# A minibinder against a carboxypeptidase regulatory-like domain

The surface covered by this binder was a small β-sheet with a glycine-rich edge, charged residues on its face and a proline-rich loop nearby. It belonged to a carboxypeptidase regulatory-like domain-containing protein from Planctomycetia. All structures and binding outcomes here were predicted by computation, and none was measured.

Target sequence: MSRMFAWSAAASVLFAAGCGDGSSDGLDRKTVYGKVTLDGVPLTKGVITLDPAEGQAGAVGSGGTIIDGAYSIDRAQGPTPGKYKVSIRSAGGDAPQEKAAPGMPPRKPAPDPIPKQYNAESTLTADVGSGGSTEANFALTTK

Starting binder, 83 residues: SEEEELRYWAREMRKVARKARREARKKKGKSLRVEVDPERGRVTIEDVRKGEKREVVFPFLPGTLYALYETFKDILRRFLKEQ

A model of the two together, with the target as the first chain:
């Protein structure tokens, strides 16, 4: 009886099985990869995220890890085509912890050298196209 | 001690997620789902607002967890405020 309104199961009908490569959840996800530098130096370790730009309904963003200045977000978990706000943070891997007690990590790791205009107040963007992959490179500065 | 670090940051992220879900419940037509899955090595944020669905999936890996935690909070704030 309550199944008459159930074609809100339309969510399952919107399951697009037409993607031939790299997507298993019915979304047209893309590989995104590139390089990240800070003042010309490859960022040793960090986190990059692609968050849907304002005004884009239904967009699916993703994130990845930056290692030795390079990142690659696998197609299976990559963003859908669209415009994204990009956020980059350093993982701070080379600086010693000010105090490292086993089992009791410090609550205040070393400050992130990346200015907040590239993360919390990000002005970075990336356009993810409809091709199989998108290269997006970011040359950040501390000044 | 990587296992202890994973458990610590998963707990911290789940605390923030509970707070964010409580905030989302104050807004009609909004729901926020968060899954922190250390065993699969991933974190998922799914936001539904007025029938529009968006999500972000990112890796949960040792050595990046503080940076990931800060980014996780930023994304939750954006989804709550639609910034």
């Amino acid at each position: 009886m309550s199944r008459m309104f159930a074609w809100s199961a339309a969510a399952s009908v919107l399951f697009a099985a037409g993607c031939g490569d790299g997507s298993s959840d019915g979304l047209d996800r893309k590989t995104v990869y590139g390089k990240v530098t800070l003042d010309g130096v490859p960022l040793t370790k960090g986190v990059i995220t692609l968050d849907p730009a304002e005004g884009q309904a239904g967009a699916v963003g993703s994130g990845g890890t930056i290692i030795d200045g390079a990142y690659s977000i696998d197609r299976a978990q990559g963003p859908t085509p669209g415009k994204y706000k990009v956020s980059i943070r350093s993982a701070g891997g080379d600086a010693p912890q000010e105090k490292a007690a086993p089992g009791m990590p410090p609550r205040k790791p070393a400050p992130d050298p990346i200015p907040k205009q590239y993360n919390a107040e990000s002005t970075l963007t990336a356009d993810v196209g409809s091709g199989g992959s998108t290269e997006a490179n970011f040359a950040l500065t501390t000044k | 001690s990587e296992e202890e670090e994973l458990r610590y940051w998963a707990r911290e992220m789940r605390k923030v997620a509970r707070k964010a879900r409580r905030e989302a419940r104050k807004k009609k037509g909004k729901s926020l789902r968060v899954e922190v899955d250390p065993e699969r090595g991933r974190v998922t944020i799914e936001d539904v607002r007025k029938g529009e669905k968006r999500e972000v999936v990112f890796p949960f890996l040792p050595g990046t967890l503080y940076a990931l935690y800060e980014t996780f909070k930023d994304i939750l704030r954006r989804f709550l405020k639609e910034q």

The binder's third strand paired its backbone with target Gly61 and Gly63. Its second helix lay across target Val47 and Thr49 and formed salt bridges with target Asp51 and Arg89, while its first helix touched target Pro105. Each mutant was made from the best design so far and compared with it.

## The first helix and the sheet face

The E5L mutant was predicted to bind better than the starting design. Binder Glu5, in the first helix, had no steady partner, whereas leucine rested against target Asp94. The backbone at binder Gly63 and Leu65 also gained hydrogen bonds to that aspartate. Removing a negative charge may have let the acidic target residue approach, at least in this setting. Leu5 was carried forward.

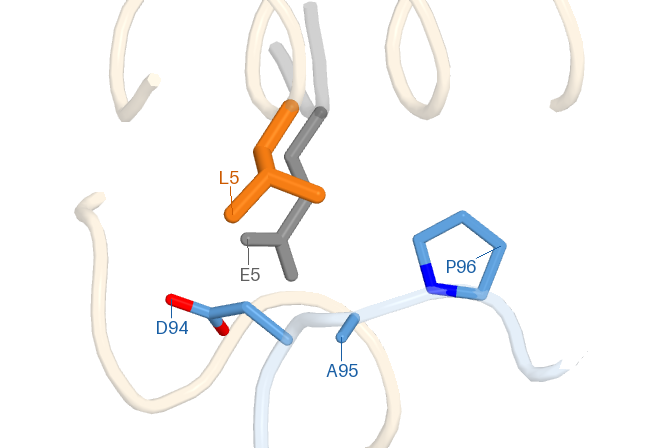
E5L near target Asp94, Ala95 and Pro96, with the old side chain gray, the new one orange and target residues blue. The close-ups each come from a single predicted structure, whose polar contacts are dashed; a bond that most other predictions lack is treated as absent in the text.

For V56M, R78I and E82K together, the computed verdict was strongly unfavorable. Binder Arg78 had formed a salt bridge with target Asp51 and a hydrogen bond to the target's Pro52 backbone; isoleucine held no steady contact. The longer binder Met56 touched more of the sheet, binder Lys82 only grazed target Glu54, and backbone pairing with target Gly58 and Ala59 disappeared. Losing the arginine was a plausible cause, but no mutant isolated it.

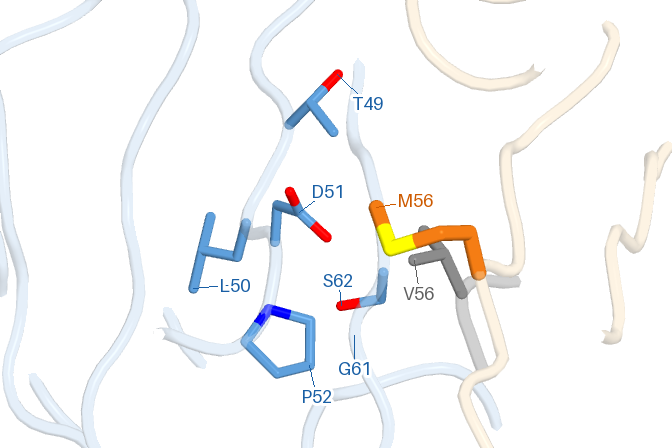
V56M beside target Leu50, Asp51, Gly61 and Ser62.

With L5Y in place, the binder was expected to hold the target more loosely. Tyrosine lay against target Gln97 instead of Asp94, and the hydrogen bond from binder Gly63 to that aspartate was lost. The larger ring apparently did not support the arrangement seen with leucine, so Leu5 stayed.

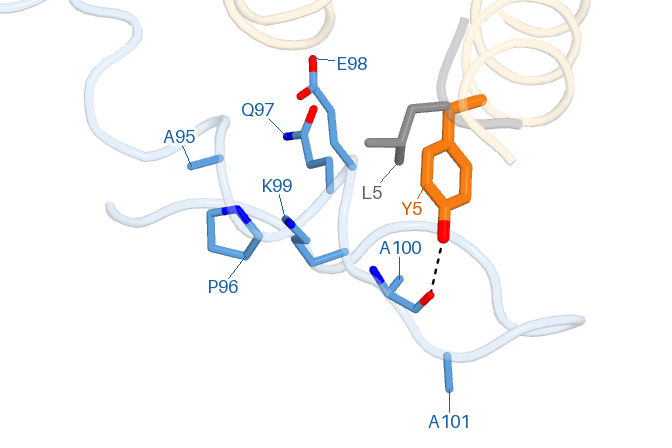
L5Y beside the target stretch from Ala95 to Ala101.

The modelled interface of L68Y was likely worse than that of the best design so far. In the second helix, tyrosine kept leucine's contact with target Val47 and added a hydrogen bond to the backbone of target Gly64. However, binder Glu52, Val56 and Pro59 each lost a contact, suggesting that the local gain came at the third strand's expense.

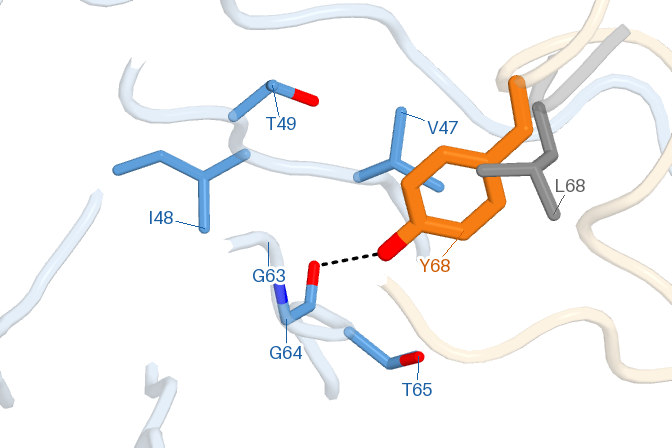
L68Y among target Val47, Thr49, Gly63 and Gly64.

## The paired strand and its neighbors

Calculations indicated that R54F disfavored complex formation. Binder Arg54 had rested on target Pro52, but phenylalanine settled against target Thr49, Gly61 and Ser62, and the whole binder shifted. Backbone bonds to target Gly58 and Ala59 broke, and binder Lys53 paired with target Gly61 instead. The ring may have found its packing by pulling the strand out of register.

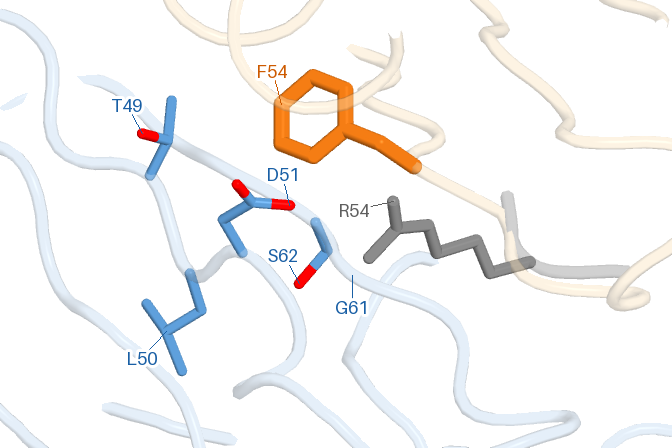
R54F near target Thr49, Gly61 and Ser62, with the old binder laid onto the new pose.

Set against the best design so far, V57T was predicted to bind better. Both valine and threonine made backbone hydrogen bonds with target Gly61 and Gly63. Threonine retained the β-branched shape that suits a strand and added a hydroxyl, but the contacts did not explain the gain. Thr57 was carried forward alongside Leu5.

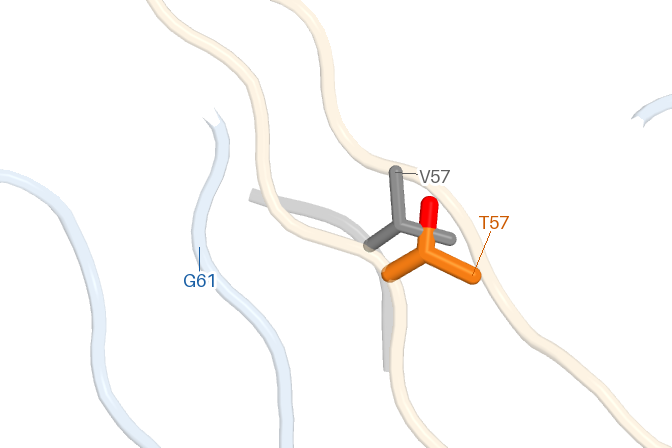
V57T next to target Gly61.

For W9Y, D47M and L68E together, the predicted verdict was favorable. Binder Trp9 had only brushed target Gln97, whereas tyrosine lay on target Pro106, a common kind of pairing between aromatic and proline rings. Binder Met47 grazed target Asp51, where aspartate had made no steady contact, and binder Glu68 kept leucine's contact with target Val47. Binder Arg54 gained a salt bridge to target Asp51, perhaps helped by removal of the binder's Asp47 charge. All three substitutions were kept, with none credited alone.

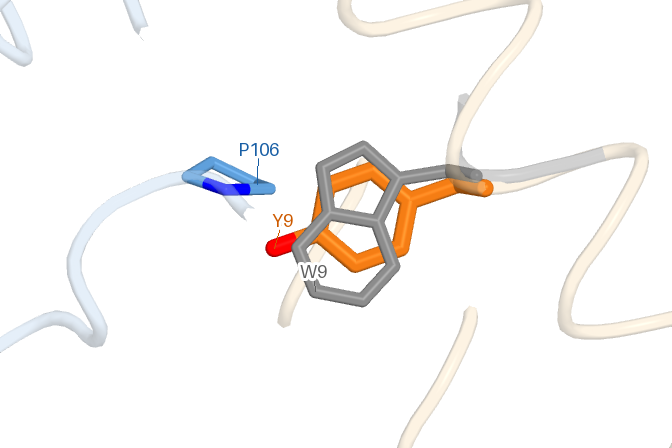
W9Y beside target Pro106, with the old binder laid onto the new pose.

With M47N, the binder was expected to bind much as before. Asparagine gave up methionine's faint touch on target Asp51. Binder Thr57 gained contacts, including a hydrogen bond to target Arg29, while pairing with target Gly58 and Ala59 was lost. These changes may have offset each other. Met47 stayed, although methionine itself seemed dispensable.

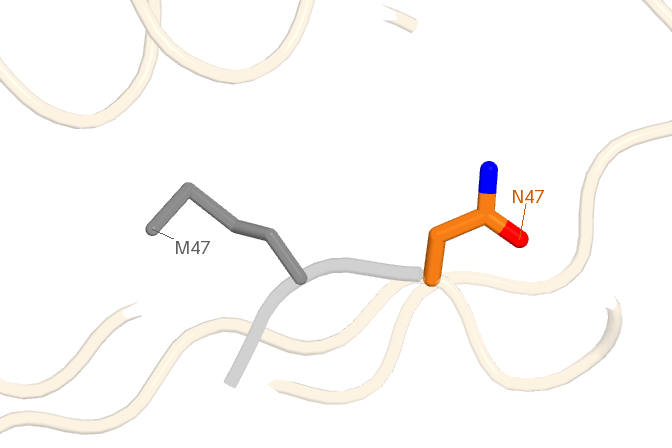
M47N, with the old binder laid onto the new pose and no target residue close enough to draw.

The modelled interface of T57R was likely on a par with that of the best design so far. Arginine brought a positive charge near target Arg29, yet kept the backbone bonds to target Gly61 and Gly63. A flexible side chain could plausibly ease that repulsion while the backbone did the work. Thr57 remained.

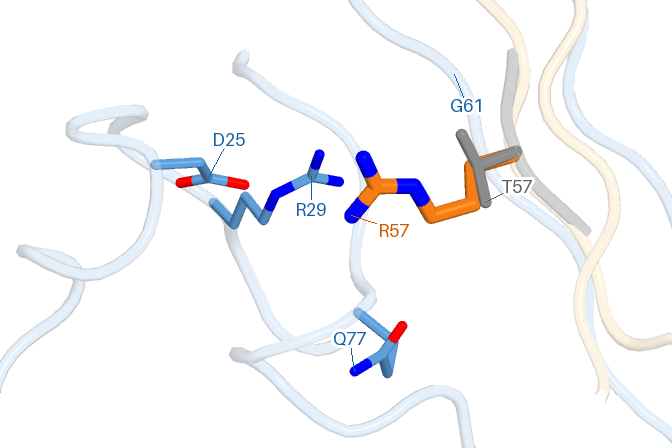
T57R near target Asp25, Arg29, Gly61 and Gln77.

## Around the second helix

Calculations indicated that K53N, E68W and D74W together were neutral toward complex formation. Binder Asn53 preserved lysine's backbone bond to target Gly58, and binder Trp68 reached beyond target Val47 to Gly63 and Gly64. Binder Trp74 traded a salt bridge with target Arg89 for broad packing around target Lys85 and Ser87. Binder Val56, Phe58 and Pro59 lost contacts, so the added bulk seemed only to redistribute the interface. The mutant was set aside.

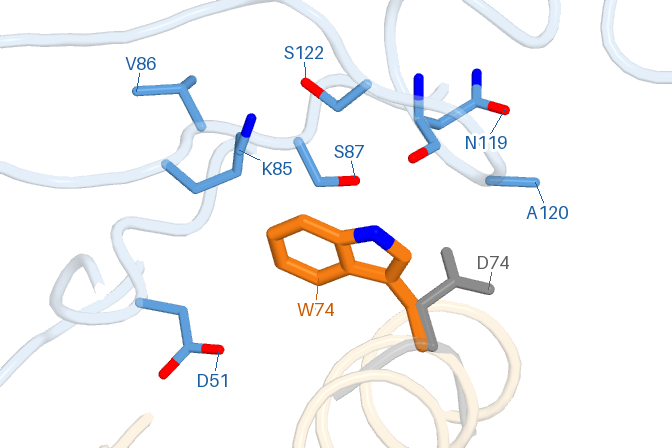
D74W near target Asp51, Lys85, Ser87 and Ala120, with the old binder laid onto the new pose.

The predicted binding of T64L was judged equivalent to that of the best design so far. Binder Thr64, in the loop before the second helix, already touched target Lys45, Val47 and Ala91. Leucine added target Gly46 and Thr65, but binder Ala67 lost its contact with target Val47. The extra hydrophobic surface brought no evident benefit, and Thr64 stayed.

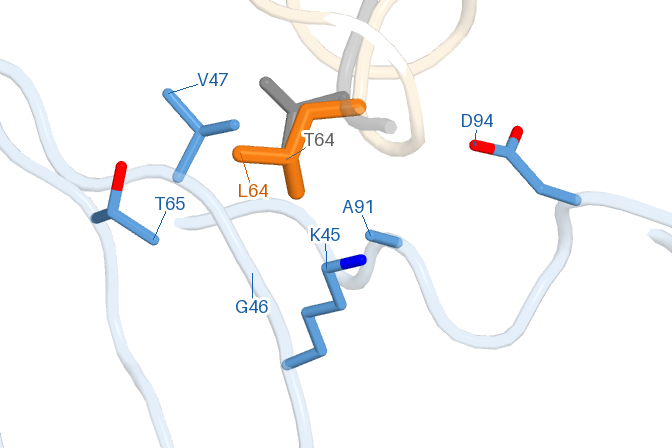
T64L among target Lys45, Gly46, Val47, Thr65 and Ala91.

For L5E, R49S and T71S together, the computed verdict was neutral. Binder Ser49 lost arginine's salt bridge with target Glu54, and binder Ser71 only skimmed target Thr49, where threonine had packed. Binder Leu5 by now lay on target Pro106, and glutamate did the same, so leucine's earlier advantage may have depended on its surroundings. None of these substitutions was kept.

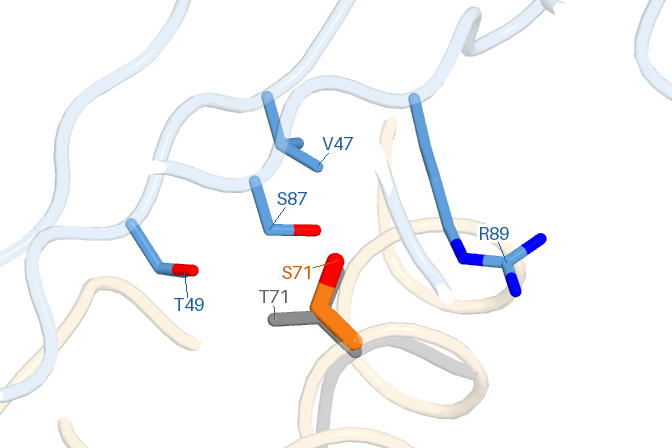
T71S facing target Val47, Thr49, Ser87 and Arg89.

Carrying R49S, V56L and T71S, the binder was expected to bind about as before. The serines again gave up the bridge to target Glu54 and firm contact with target Thr49, though binder Ile75 moved onto the latter. Binder Leu56 kept target Gly61 and exchanged target Ser62 for Asp51. The mutant was not adopted, but it again suggested that binder Arg49 and Thr71 were replaceable.

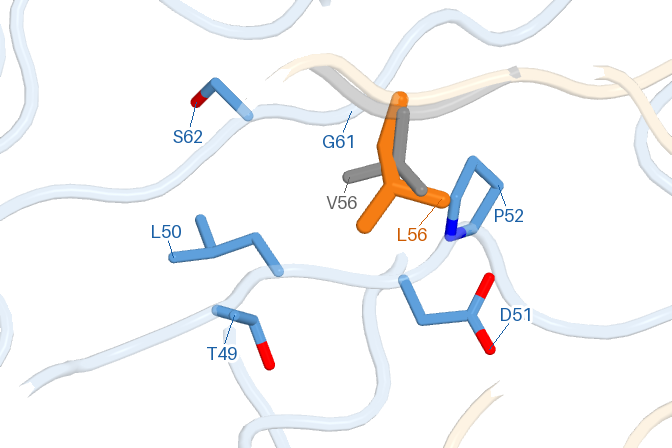
V56L beside target Asp51, Gly61 and Ser62.

## Contacts with the target's prolines

The modelled interface of R54V was likely equal to that of the best design so far. Valine still rested on target Pro52, although it lost arginine's hydrogen bond to that backbone and its salt bridge with target Asp51. Arg54 stayed, but its charge appeared optional. Phenylalanine's earlier penalty therefore more probably reflected its bulk and the shifted pose.

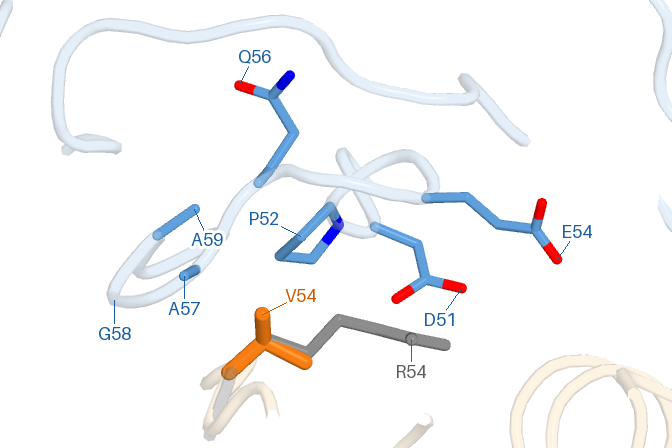
R54V beside target Asp51, Pro52 and Glu54.

Calculations indicated that Y9I neither favored nor disfavored the complex. Isoleucine lost tyrosine's contact with target Pro106, while binder Tyr66 and Arg78 gained hydrogen bonds to the backbone of target Arg107 and Asn119, respectively. Either these compensated or the ring had contributed little. Tyr9 was retained.

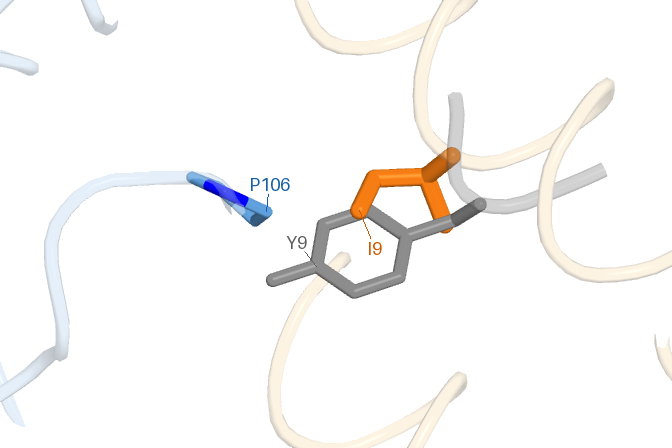
Y9I near target Pro106.

## The sheet and the adjoining loop

The mutant combining T57V, E68S and T71S was predicted to bind about as well as the best design so far. Binder Val57 preserved the backbone pairing. The shorter binder Ser68 and Ser71 made only glancing contact with target Val47 and Thr49, where their predecessors had packed. Binder Ile75 moved onto target Thr49, possibly making up some of the loss. The substitutions were not kept.

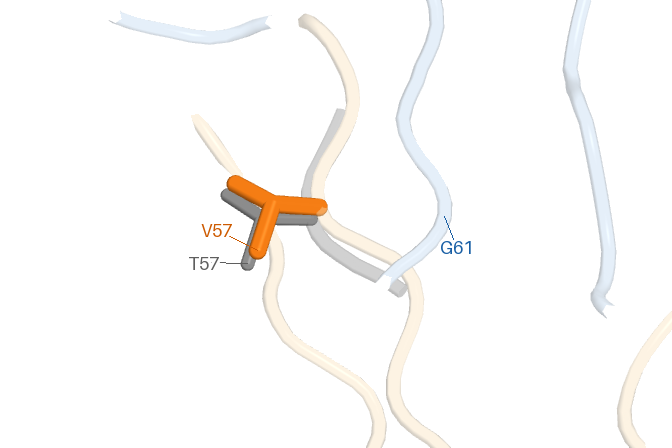
T57V next to target Gly61.

For A67V, the predicted verdict was unfavorable. Binder Ala67 had sat against target Val47, and valine also reached target Arg89 and Ala91. Farther along the binder, Ile75 lost touch with target Asp51 and Glu82 with target Glu54. The branched side chain may have wedged the helix away from the sheet, and valine is also a poorer helix former. Ala67 stayed.

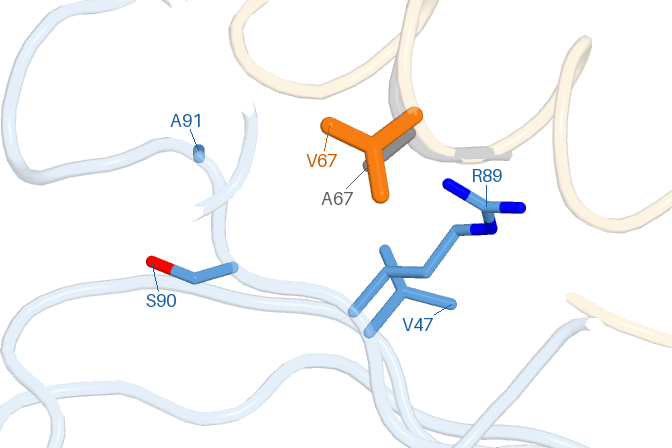
A67V among target Val47, Arg89, Ser90 and Ala91.

With T57V alone, the binder was expected to bind as before. Backbone bonds to target Gly61 and Gly63 persisted, although binder Val56 changed partners and binder Glu68 left target Val47. Thr57 remained, but this harmless reversal suggested that its earlier advantage was either uncertain or specific to the earlier design.

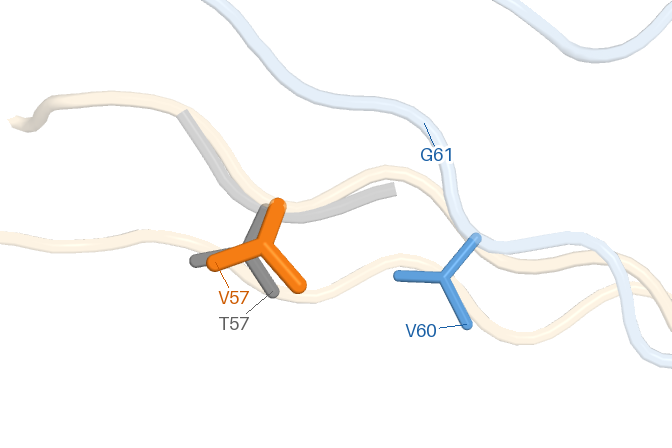
T57V beside target Val60 and Gly61.

The modelled interface of Y8W likely matched that of the best design so far. In the first helix, tryptophan lay on target Pro105 and Pro106 just as tyrosine had. Either ring apparently offered the prolines enough flat surface, and Tyr8 was kept.

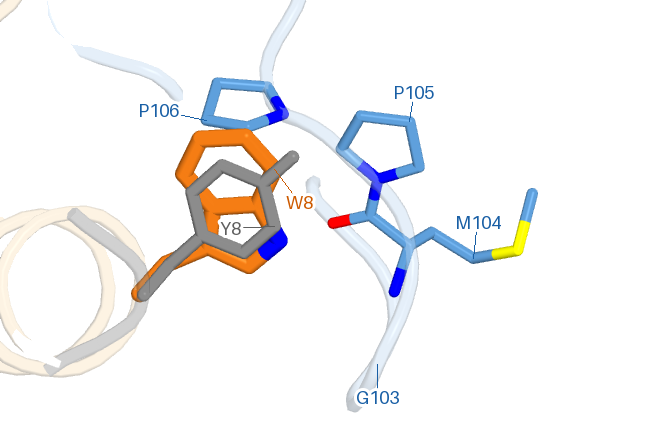
Y8W beside target Gly103, Met104, Pro105 and Pro106.

## The whole interface

The best design overall carried E5L, W9Y, D47M, V57T and L68E. It was predicted to bind far better than the start, and its interface was modelled with confidence.

Final binder: SEEELLRYYAREMRKVARKARREARKKKGKSLRVEVDPERGRVTIEMVRKGEKREVTFPFLPGTLYAEYETFKDILRRFLKEQ

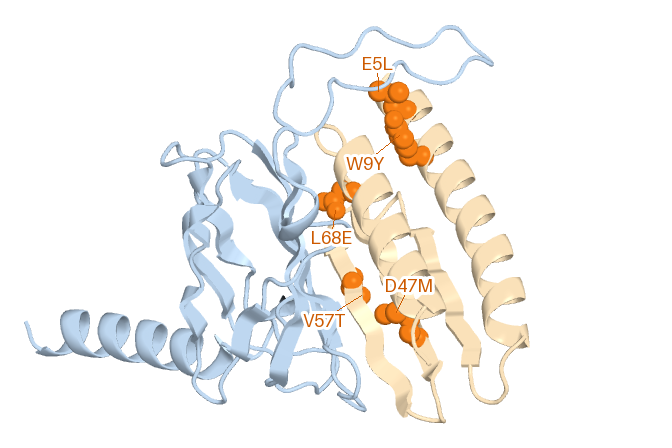
The final complex, with the target pale blue, the binder pale orange and side chains that differ from the start as orange spheres.

The predictions favored a binder whose positions 53, 55 and 57 paired backbone to backbone with target Gly58, Ala59, Gly61 and Gly63. Side chains there had some freedom: threonine, valine or arginine served at binder position 57, and arginine or valine at the neighboring 54. In the binder's first helix, either aromatic ring tried at position 8 suited the target's prolines, and leucine was preferred to tyrosine at 5.

On the sheet face, the predictions favored a small alanine at binder position 67 against target Val47. Binder Arg78 seemed worth keeping opposite target Asp51, whereas the salt bridges from binder positions 49, 54 and 74 appeared expendable. Binder position 68 followed no simple size rule, accepting glutamate, serine and tryptophan in combined mutants. The substitutions to avoid were L5Y, R54F, A67V, L68Y and especially the combination of V56M, R78I and E82K, each of which made new local contacts while losing others elsewhere in the modelled interface.